A phenylalanine in a loop of L-dopachrome isomerase from Dacrymycetaceae marks one edge of the target site. Beside it, two helices present a patch of nonpolar side chains bordered by lysine, glutamine and glutamate.

Target sequence: MPHVVLSTNVQFEDEKVLVQKLGQASAQILGKDITAFLVQYRYDPNLAFAGTFDPAWMLQVGSTRNPADREQYALGVINAEANERYTAEYWEFAQSLALPKDRGYITYFDPGWENWGARGATLAFRDPKRLKA

Starting binder, 76 residues: DPPPPDEDELAERERRERRRERKQAIVDREYQKKIAEVAKKMHAKRKGNKGPLDFAPGAELWDEYMKLRRKIRRQD

Structure prediction before any mutation:
């Protein structure tokens, strides 16, 4: 159940369309169904990178293991090898938004099923096999 | 356990992987060239006006880029 947050000092037109596009791109990149995504765009004019306020961005990608995909269940969605592929594709996506190639970061975080709550319980409390969508 | 692939099967798998990688590199280079030009135009449209950036031209190139990458994965 991914959570994706784009934070930037760059303002965009049609912010809801941007959020939808970020979700669609993330679903393609992570290989997960769009219905599992919580997506945010945060405009922060005070975001600084390297001590300046020139265009910059931060992407935070959180996801637990995916029980609906055998490889993503065994290895987790977030892992070192997969993160290399995600980073390459997200960098190309960031360029599609005219964000600078040299003024951004991405972080990947898998909090684990016991640290992810949804619909009134943690994912660990539910049988992971019963979470198949 | 399934039997291990023979040498001809491994060699063919390696050739397909290299072919896929070459096709992907071409698609990546074409996208990077196009998006660099489109991004300049997107910034130029709002230079001197600090209004919001119109991302639509870039999003269109992204859609084409992802279609091409997905097609390469399906061919092999």
């Amino acid at each position: 159940m991914p959570h994706v947050v784009l934070s930037t000092n760059v303002q965009f037109e049609d912010e809801k369309v941007l959020v939808q596009k970020l979700g669609q791109a993330s679903a393609q990149i992570l290989g997960k169904d769009i219905t599992a995504f919580l997506v945010q765009y945060r405009y922060d004019p005070n975001l600084a990178f390297a001590g300046t306020f020139d265009p910059a961005w931060m992407l935070q990608v959180g996801s637990t293991r995916n029980p609906a995909d055998r490889e993503q269940y065994a290895l987790g969605v977030i892992n070192a090898e997969a993160n290399e592929r995600y980073t390459a594709e997200y960098w190309e996506f960031a360029q599609s938004l005219a964000l600078p190639k040299d003024r951004g970061y991405i972080t990947y975080f898998d909090p684990g099923w016991e640290n992810w709550g949804a619909r009134g319980a943690t994912l660990a409390f539910r049988d992971p096999k019963r979470l198949k969508a | 356990d399934p039997p291990p692939p023979d040498e001809d099967e491994l060699a063919e798998r390696e050739r397909r992987e290299r072919r896929r990688e070459r096709k992907q590199a071409i698609v990546d280079r074409e996208y990077q060239k196009k998006i660099a030009e489109v991004a300049k135009k997107m910034h130029a449209k709002r230079k001197g006006n600090k209004g919001p950036l119109d991302f639509a031209p870039g999003a269109e190139l992204w859609d084409e880029y992802m279609k091409l990458r997905r097609k390469i994965r399906r061919q092999d």

All structures and binding effects described here are computed, and none is measured.

The minibinder meets the site with two helices and their connecting loop. Its first helix lies along target Glu92 to Ala98, its loop pairs with the backbone around target Phe12, and its second helix covers the nonpolar patch. Each round makes replacements in the parent, the best binder so far.

## Round 1

Together, p.Tyr31Gly, p.Pro52His and p.Leu53Lys give a large predicted loss. In the parent, Tyr31 hydrogen-bonds to the backbone of target Glu92, while Pro52 and Leu53 rest against target Phe12. The variant cannot be placed reliably, perhaps partly because lysine brings charge into a nonpolar contact.

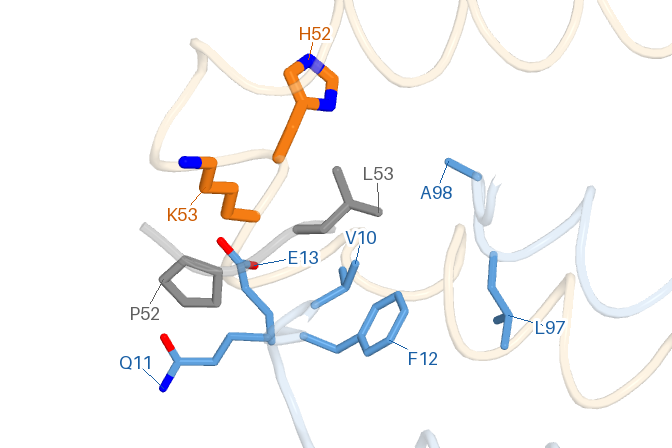
Replacements p.Leu53Lys and p.Pro52His are overlaid on the parent's pose near target Val10 and Phe12, with old side chains gray, new ones orange and target residues blue. In every panel, a dashed line is a polar contact in that particular model; the text counts only contacts that most of the models share.

## Round 2

With p.Ala39Asn, p.Pro52Thr, p.Phe55Asn and p.Tyr65Gly, computed binding goes down sharply, and no dependable pose emerges. The parent's Phe55 touches target Phe12, Val17, Leu18 and Leu97, a hydrophobic cluster that a small, polar asparagine probably fills poorly.

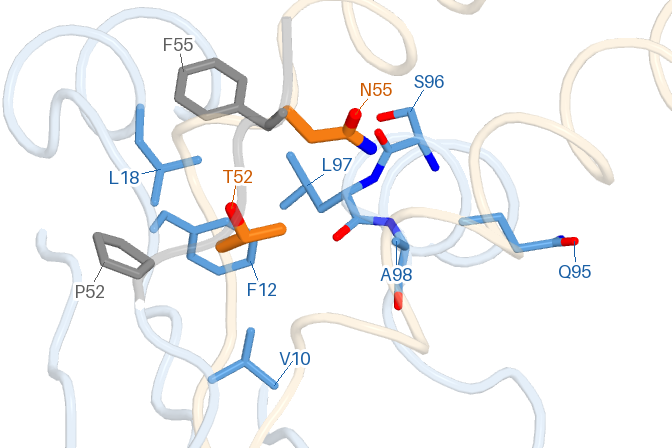
Replacements p.Phe55Asn and p.Pro52Thr are overlaid on the parent's pose beside target Phe12, Leu18 and Leu97.

## Round 3

The variant carrying p.Phe55Met, p.Gly58Leu and p.Met66Phe scores far below the parent. Its position on the target is uncertain. Methionine lacks the flat ring of binder Phe55, and leucine may be crowded where binder Gly58 only grazes target Ser96.

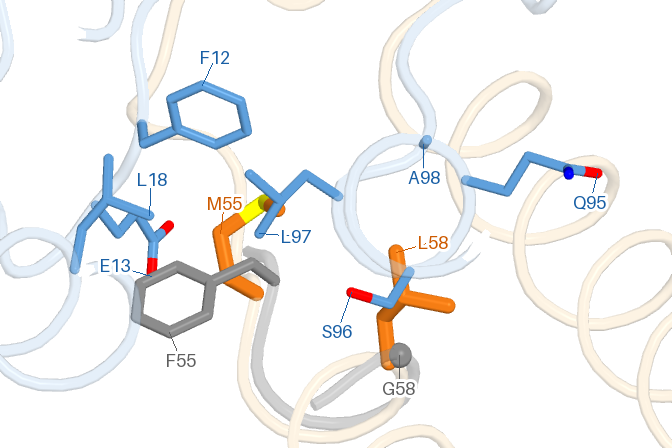
Replacements p.Phe55Met and p.Gly58Leu appear on the parent's pose near target Phe12, Ser96 and Leu97.

## Round 4

Pairing p.Ala39Glu with p.Met66Leu makes the modelled interaction much weaker and leaves the pose unresolved. Binder Ala39 sits against target Ala98, where a long, charged side chain may not fit. Binder Met66 has only glancing contacts to lose, with target Gln28 and Glu89.

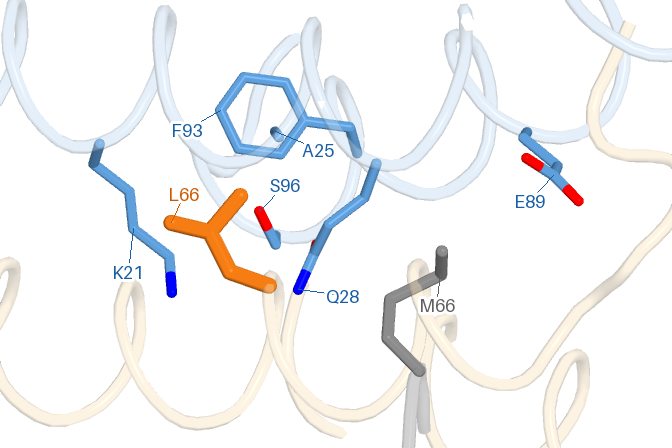
Replacement p.Met66Leu is laid onto the parent's pose near target Ala25, Gln28 and Glu89.

## Round 5

Replacements p.Ala39Pro and p.Arg70Lys are predicted to diminish binding greatly. No trustworthy complex results. Proline lacks the backbone hydrogen a helix needs, so it may distort the binder opposite target Ala98, whereas the parent's Arg70 merely brushes target Gln28.

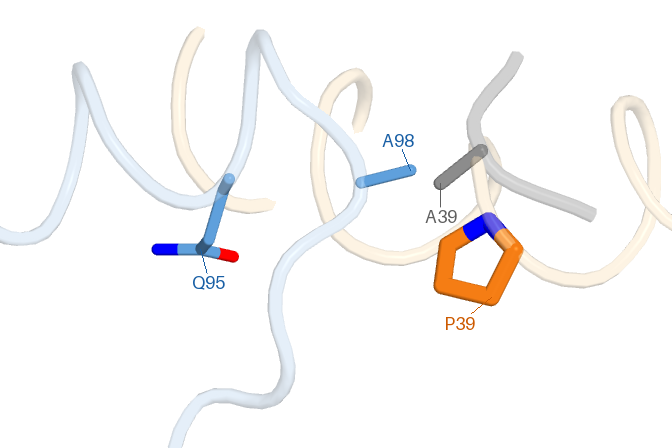
Replacement p.Ala39Pro is laid onto the parent's pose opposite target Gln95 and Ala98.

## Round 6

For p.Ile35Leu with p.Leu53Trp, the predicted loss is large and the placement uncertain. The parent's Ile35 meets target Gln95 and Ser96, and its Leu53 fits among target Val10, Phe12 and Ala98. Tryptophan may be too bulky for that space.

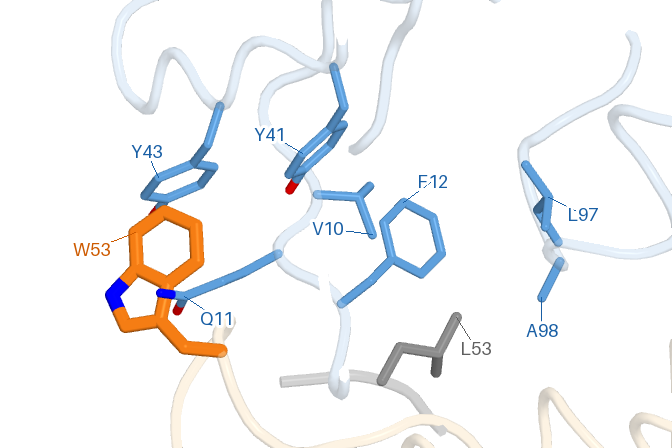
Replacement p.Leu53Trp appears on the parent's pose among target Val10, Phe12 and Ala98.

## Round 7

Combining p.Pro52Lys, p.Leu53Ile, p.Ala59Ile and p.Asp63Phe is predicted to boost binding. Binder Ile53 keeps the backbone hydrogen bonds to target Gln11 and Glu13, and binder Lys52 still touches target Gln11 and Phe12. Binder Ile59 extends alanine's contact with target Lys21 to Phe93 and Leu97.

At binder position 63, a salt bridge to target Lys21 gives way to packing against target Gln24, Ala25 and Gln28. Broader nonpolar coverage plausibly outweighs the lost charge pair. All four replacements carry forward.

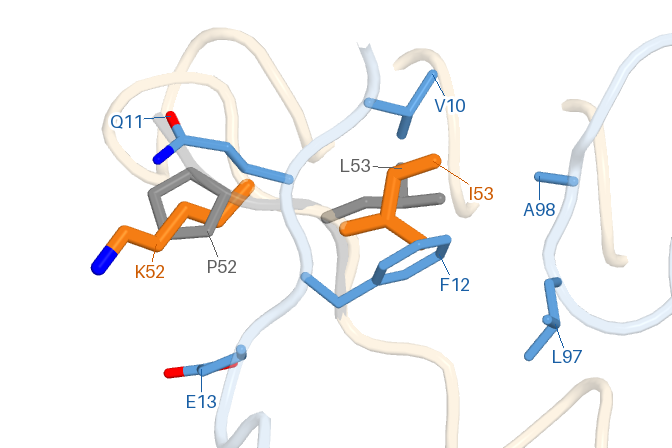
Replacements p.Leu53Ile and p.Pro52Lys lie beside target Val10 through Glu13.

## Round 8

After p.Gly58Ala and p.Arg73Gly, computed binding goes down. Binder Ala58 presses on target Ser96, and binder position 73 loses its salt bridge to target Glu89. Binder Tyr31 also loses its hydrogen bond to target Glu92, suggesting that the added methyl nudges the interface apart.

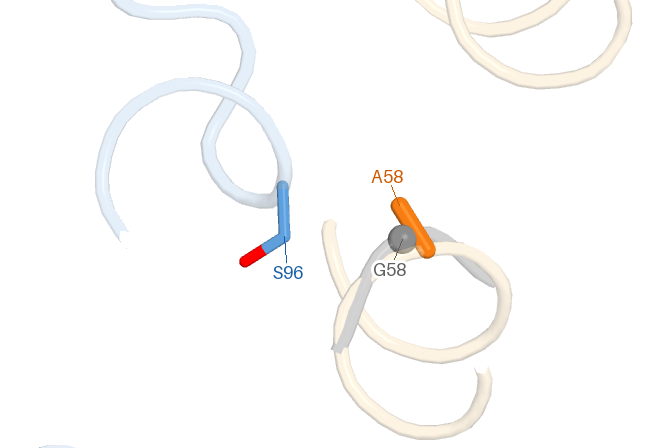
Replacement p.Gly58Ala faces target Ser96.

## Round 9

The pair p.Trp62Phe and p.Arg73Asp scores above the parent. The smaller ring retains target Ala25, Glu92, Phe93 and Ser96, giving up Ile29 and a hydrogen bond to the Glu89 backbone. Binder Asp73 makes no lasting contact, but binder Arg69 takes over the salt bridge to target Glu89, and binder Met66 settles against target Gln28. The helix may seat more comfortably, and both replacements stay.

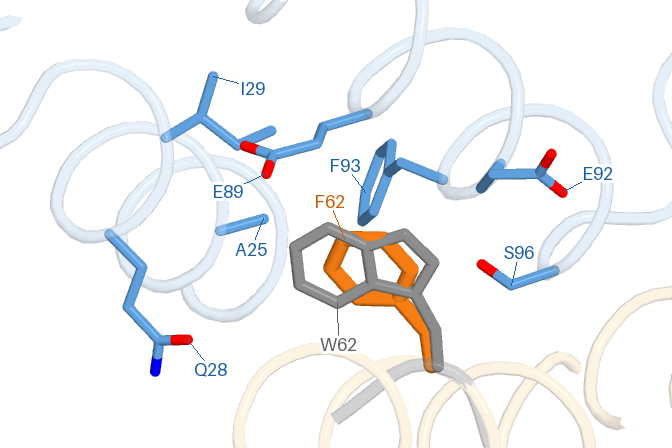
Replacement p.Trp62Phe sits among target Ala25, Ile29, Glu92 and Phe93.

## Round 10

With p.Lys52Tyr and p.Phe63Lys, the modelled interaction gets weaker. Binder Tyr52 adds contact with target Glu13, but binder Lys63 abandons the ring's packing and puts a positive charge near target Lys21, the likelier cost.

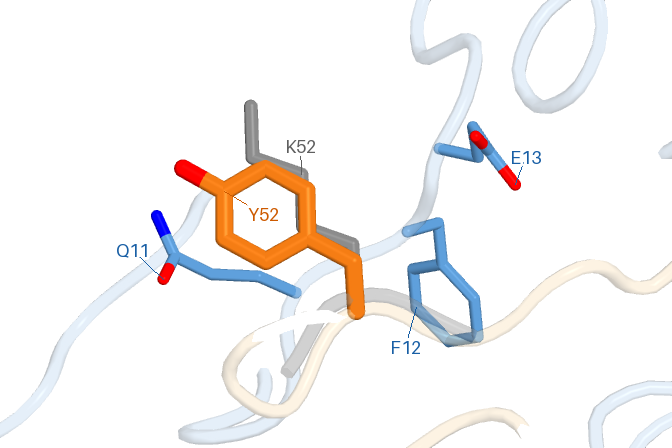
Replacement p.Lys52Tyr lies along target Gln11, Phe12 and Glu13.

## Round 11

Introducing p.Tyr31Lys and p.Arg70His brings a predicted loss. Binder Lys31 trades a hydrogen bond to the backbone of target Glu92 for a salt bridge to its side chain. Binder His70, probably too short, loses arginine's hydrogen bond to the backbone of target Gln28 and its salt bridge to target Glu89.

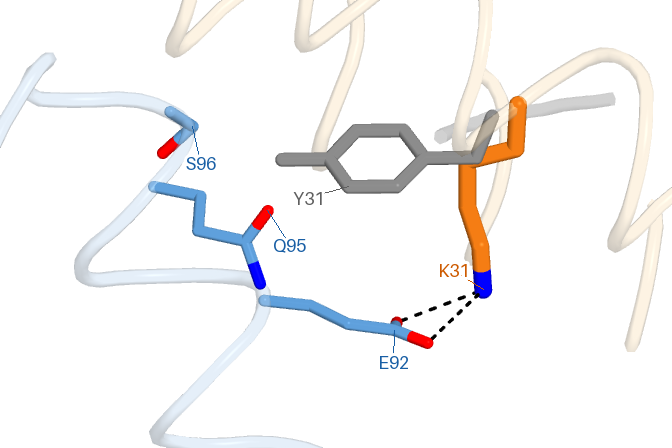
Replacement p.Tyr31Lys is shown with target Glu92, Gln95 and Ser96.

## Round 12

The combination of p.Phe55Val, p.Phe62Glu and p.Arg69Lys scores far below the parent and has no reliable pose. Two binder rings leave the nonpolar patch at once. Glutamate also seems ill suited to a place beside target Phe93 and the negatively charged Glu92.

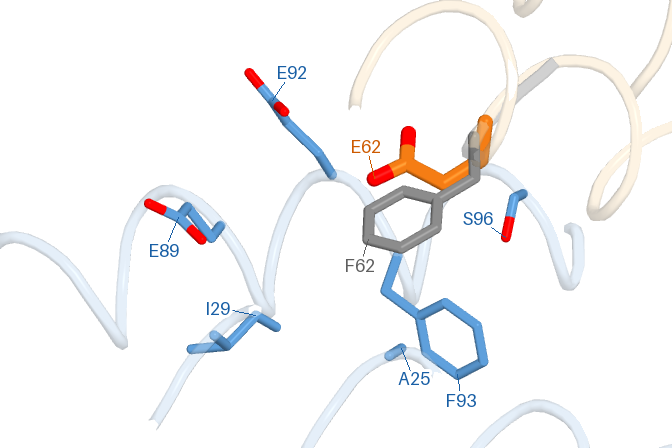
Replacement p.Phe62Glu is shown near target Ala25, Glu92 and Phe93.

## Round 13

Under p.Met42Ile, p.Gly58Ala, p.Phe62Gln and p.Arg70Tyr, computed binding falls steeply. Binder Gln62 hydrogen-bonds to the backbone of target Glu92 but forfeits the ring's packing, and binder Tyr70 keeps neither of arginine's bonds. Binder Ile42 and Ala58 touch target Ala98 and Ser96 respectively, while binder Tyr31 and Gln32 lose their hydrogen bonds to target Glu92. The damage appears spread over both helices.

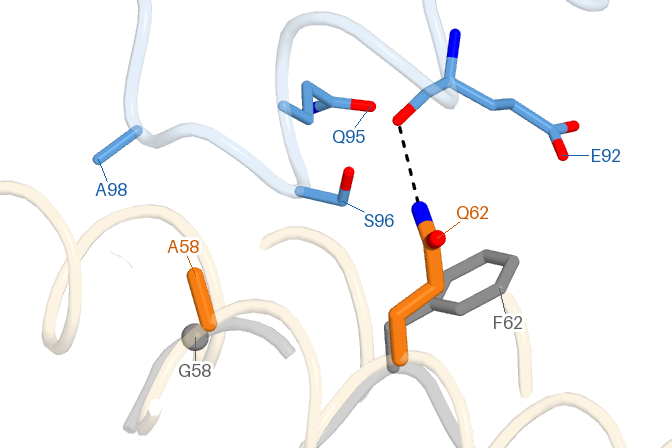
Replacements p.Phe62Gln and p.Gly58Ala appear near target Glu92 and Ser96, with the parent laid onto the new pose.

## Round 14

The set p.Lys23Glu, p.Phe63Leu, p.Leu68Lys and p.Arg69Ile is predicted to diminish binding. Binder Leu63 only skims target Gln28, suggesting that hydrophobicity without the ring's reach is insufficient. Binder Ile69 cannot form the salt bridge to target Glu89. Binder positions 23 and 68 make no sustained contact before or after.

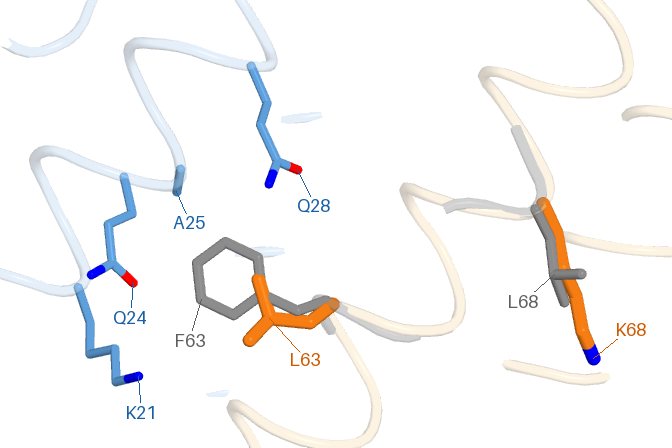
Replacements p.Phe63Leu and p.Leu68Lys are shown with target Lys21, Gln24, Ala25 and Gln28.

## Round 15

Replacements p.Arg46Ala and p.Leu68Lys yield a predicted gain, and both pass into the parent. Neither position holds onto the target before or after, and binder Met42 loses its contact with target Leu97. The contacts do not explain this result.

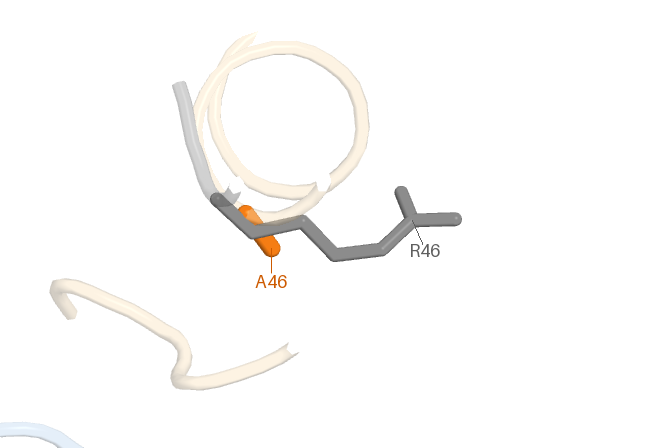
Replacement p.Arg46Ala is shown with no target residue close enough to draw.

## Round 16

With p.Met42His, p.Ile53Phe, p.Phe63Gln and p.Arg70Glu, the modelled interaction gets far weaker. Binder Phe53 preserves the backbone pairing but shifts from target Val10 toward Leu97, and binder His42 lets go of target Ala98. Binder Gln63 swaps packing for a hydrogen bond to target Gln24. Binder positions 69 and 70 both lose their salt bridges to target Glu89, plausibly through the charge reversal.

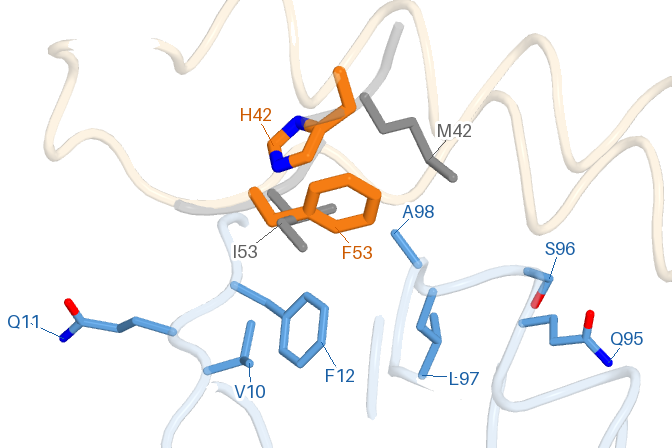
Replacements p.Ile53Phe and p.Met42His lie near target Val10, Phe12, Leu97 and Ala98.

## Round 17

Following p.Gln24Tyr, p.Ile35Val and p.Ala56Lys, computed binding goes up. Binder Tyr24 and Lys56 just reach target Arg85 and Glu13 respectively, and binder Val35 keeps target Gln95 while releasing Ser96. Binder Tyr31 gains a hydrogen bond to that serine's backbone, perhaps because valine leaves room, and binder Met42 regains target Leu97. All three replacements are kept.

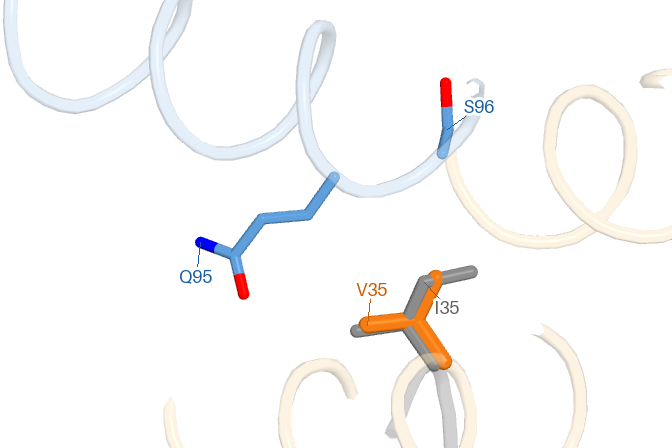
Replacement p.Ile35Val faces target Gln95 and Ser96.

## Round 18

The variant with p.Tyr31Lys and p.Ile59Leu scores about level with the parent, which stays. Binder Leu59 covers target Lys21, Phe93 and Leu97 as isoleucine does. Binder Lys31 hydrogen-bonds to target Glu92 and Ser96 and adds a salt bridge to the glutamate. This tolerance hints that p.Arg70His drives the loss in round 11, although the parents differ.

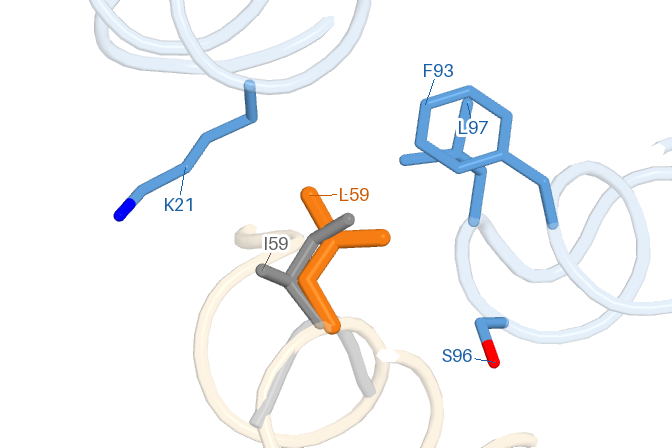
Replacement p.Ile59Leu sits among target Lys21, Phe93 and Leu97.

## Round 19

Together, p.Tyr31Phe and p.Arg69Lys produce a predicted loss. Binder Phe31 still rests on target Glu92 but, lacking a hydroxyl, drops the hydrogen bonds to the backbone of target Glu92 and Ser96. Binder Lys69 stays positive yet loses the salt bridge to target Glu89. Either change could be responsible.

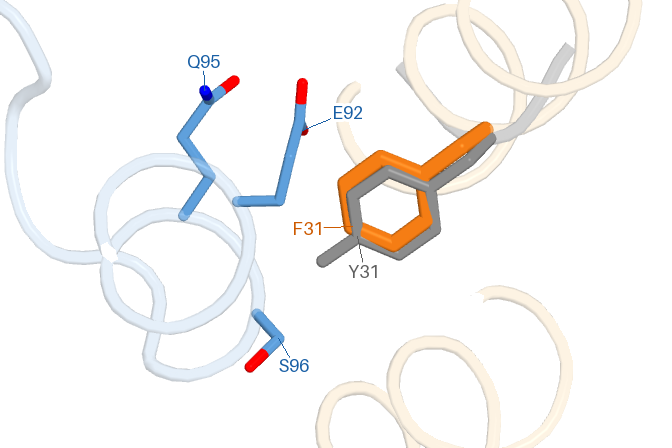
Replacement p.Tyr31Phe is shown beside target Glu92, Gln95 and Ser96.

## What the target favors

The best design comes from round 17 and scores far above the start, with a confidently predicted interface. It carries the replacements from rounds 7, 9, 15 and 17.

Final binder sequence: DPPPPDEDELAERERRERRRERKYAIVDREYQKKVAEVAKKMHAKAKGNKGKIDFKPGIELFFEYMKKRRKIDRQD

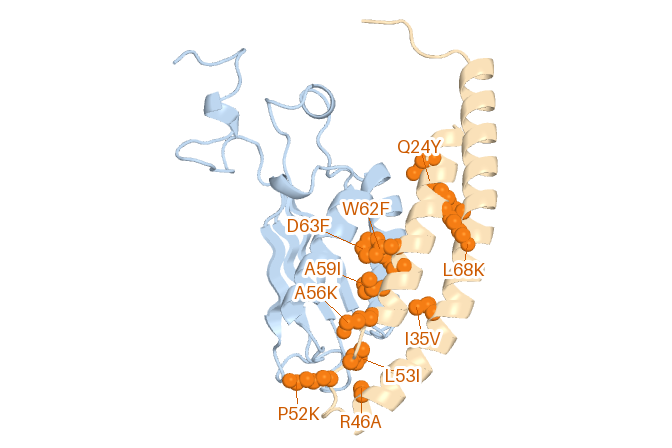
The final complex shows the target in pale blue and the binder in pale orange, with side chains that differ from the start as orange spheres.

Every round changes several residues, so individual preferences are inferences. The predictions favor a hydrophobic center built from binder Phe55 against target Phe12 and Leu97, binder Phe62 against target Phe93, and binder Phe63 across target Gln24 to Gln28, with isoleucine or leucine at binder position 59. Either aliphatic residue also suits binder position 53, whose backbone pairs with the target loop.

Around that center, the models favor a hydrogen-bond donor, tyrosine or lysine, at binder position 31 facing target Glu92 and Ser96, and arginines at binder positions 69 and 70 facing target Glu89. Where the chains approach closely, they favor keeping binder Ala39 and Gly58 small. They disfavor charge or aromatic bulk at binder position 53, loss of the rings at 55, 62 and 63, and giving up either arginine, even for lysine.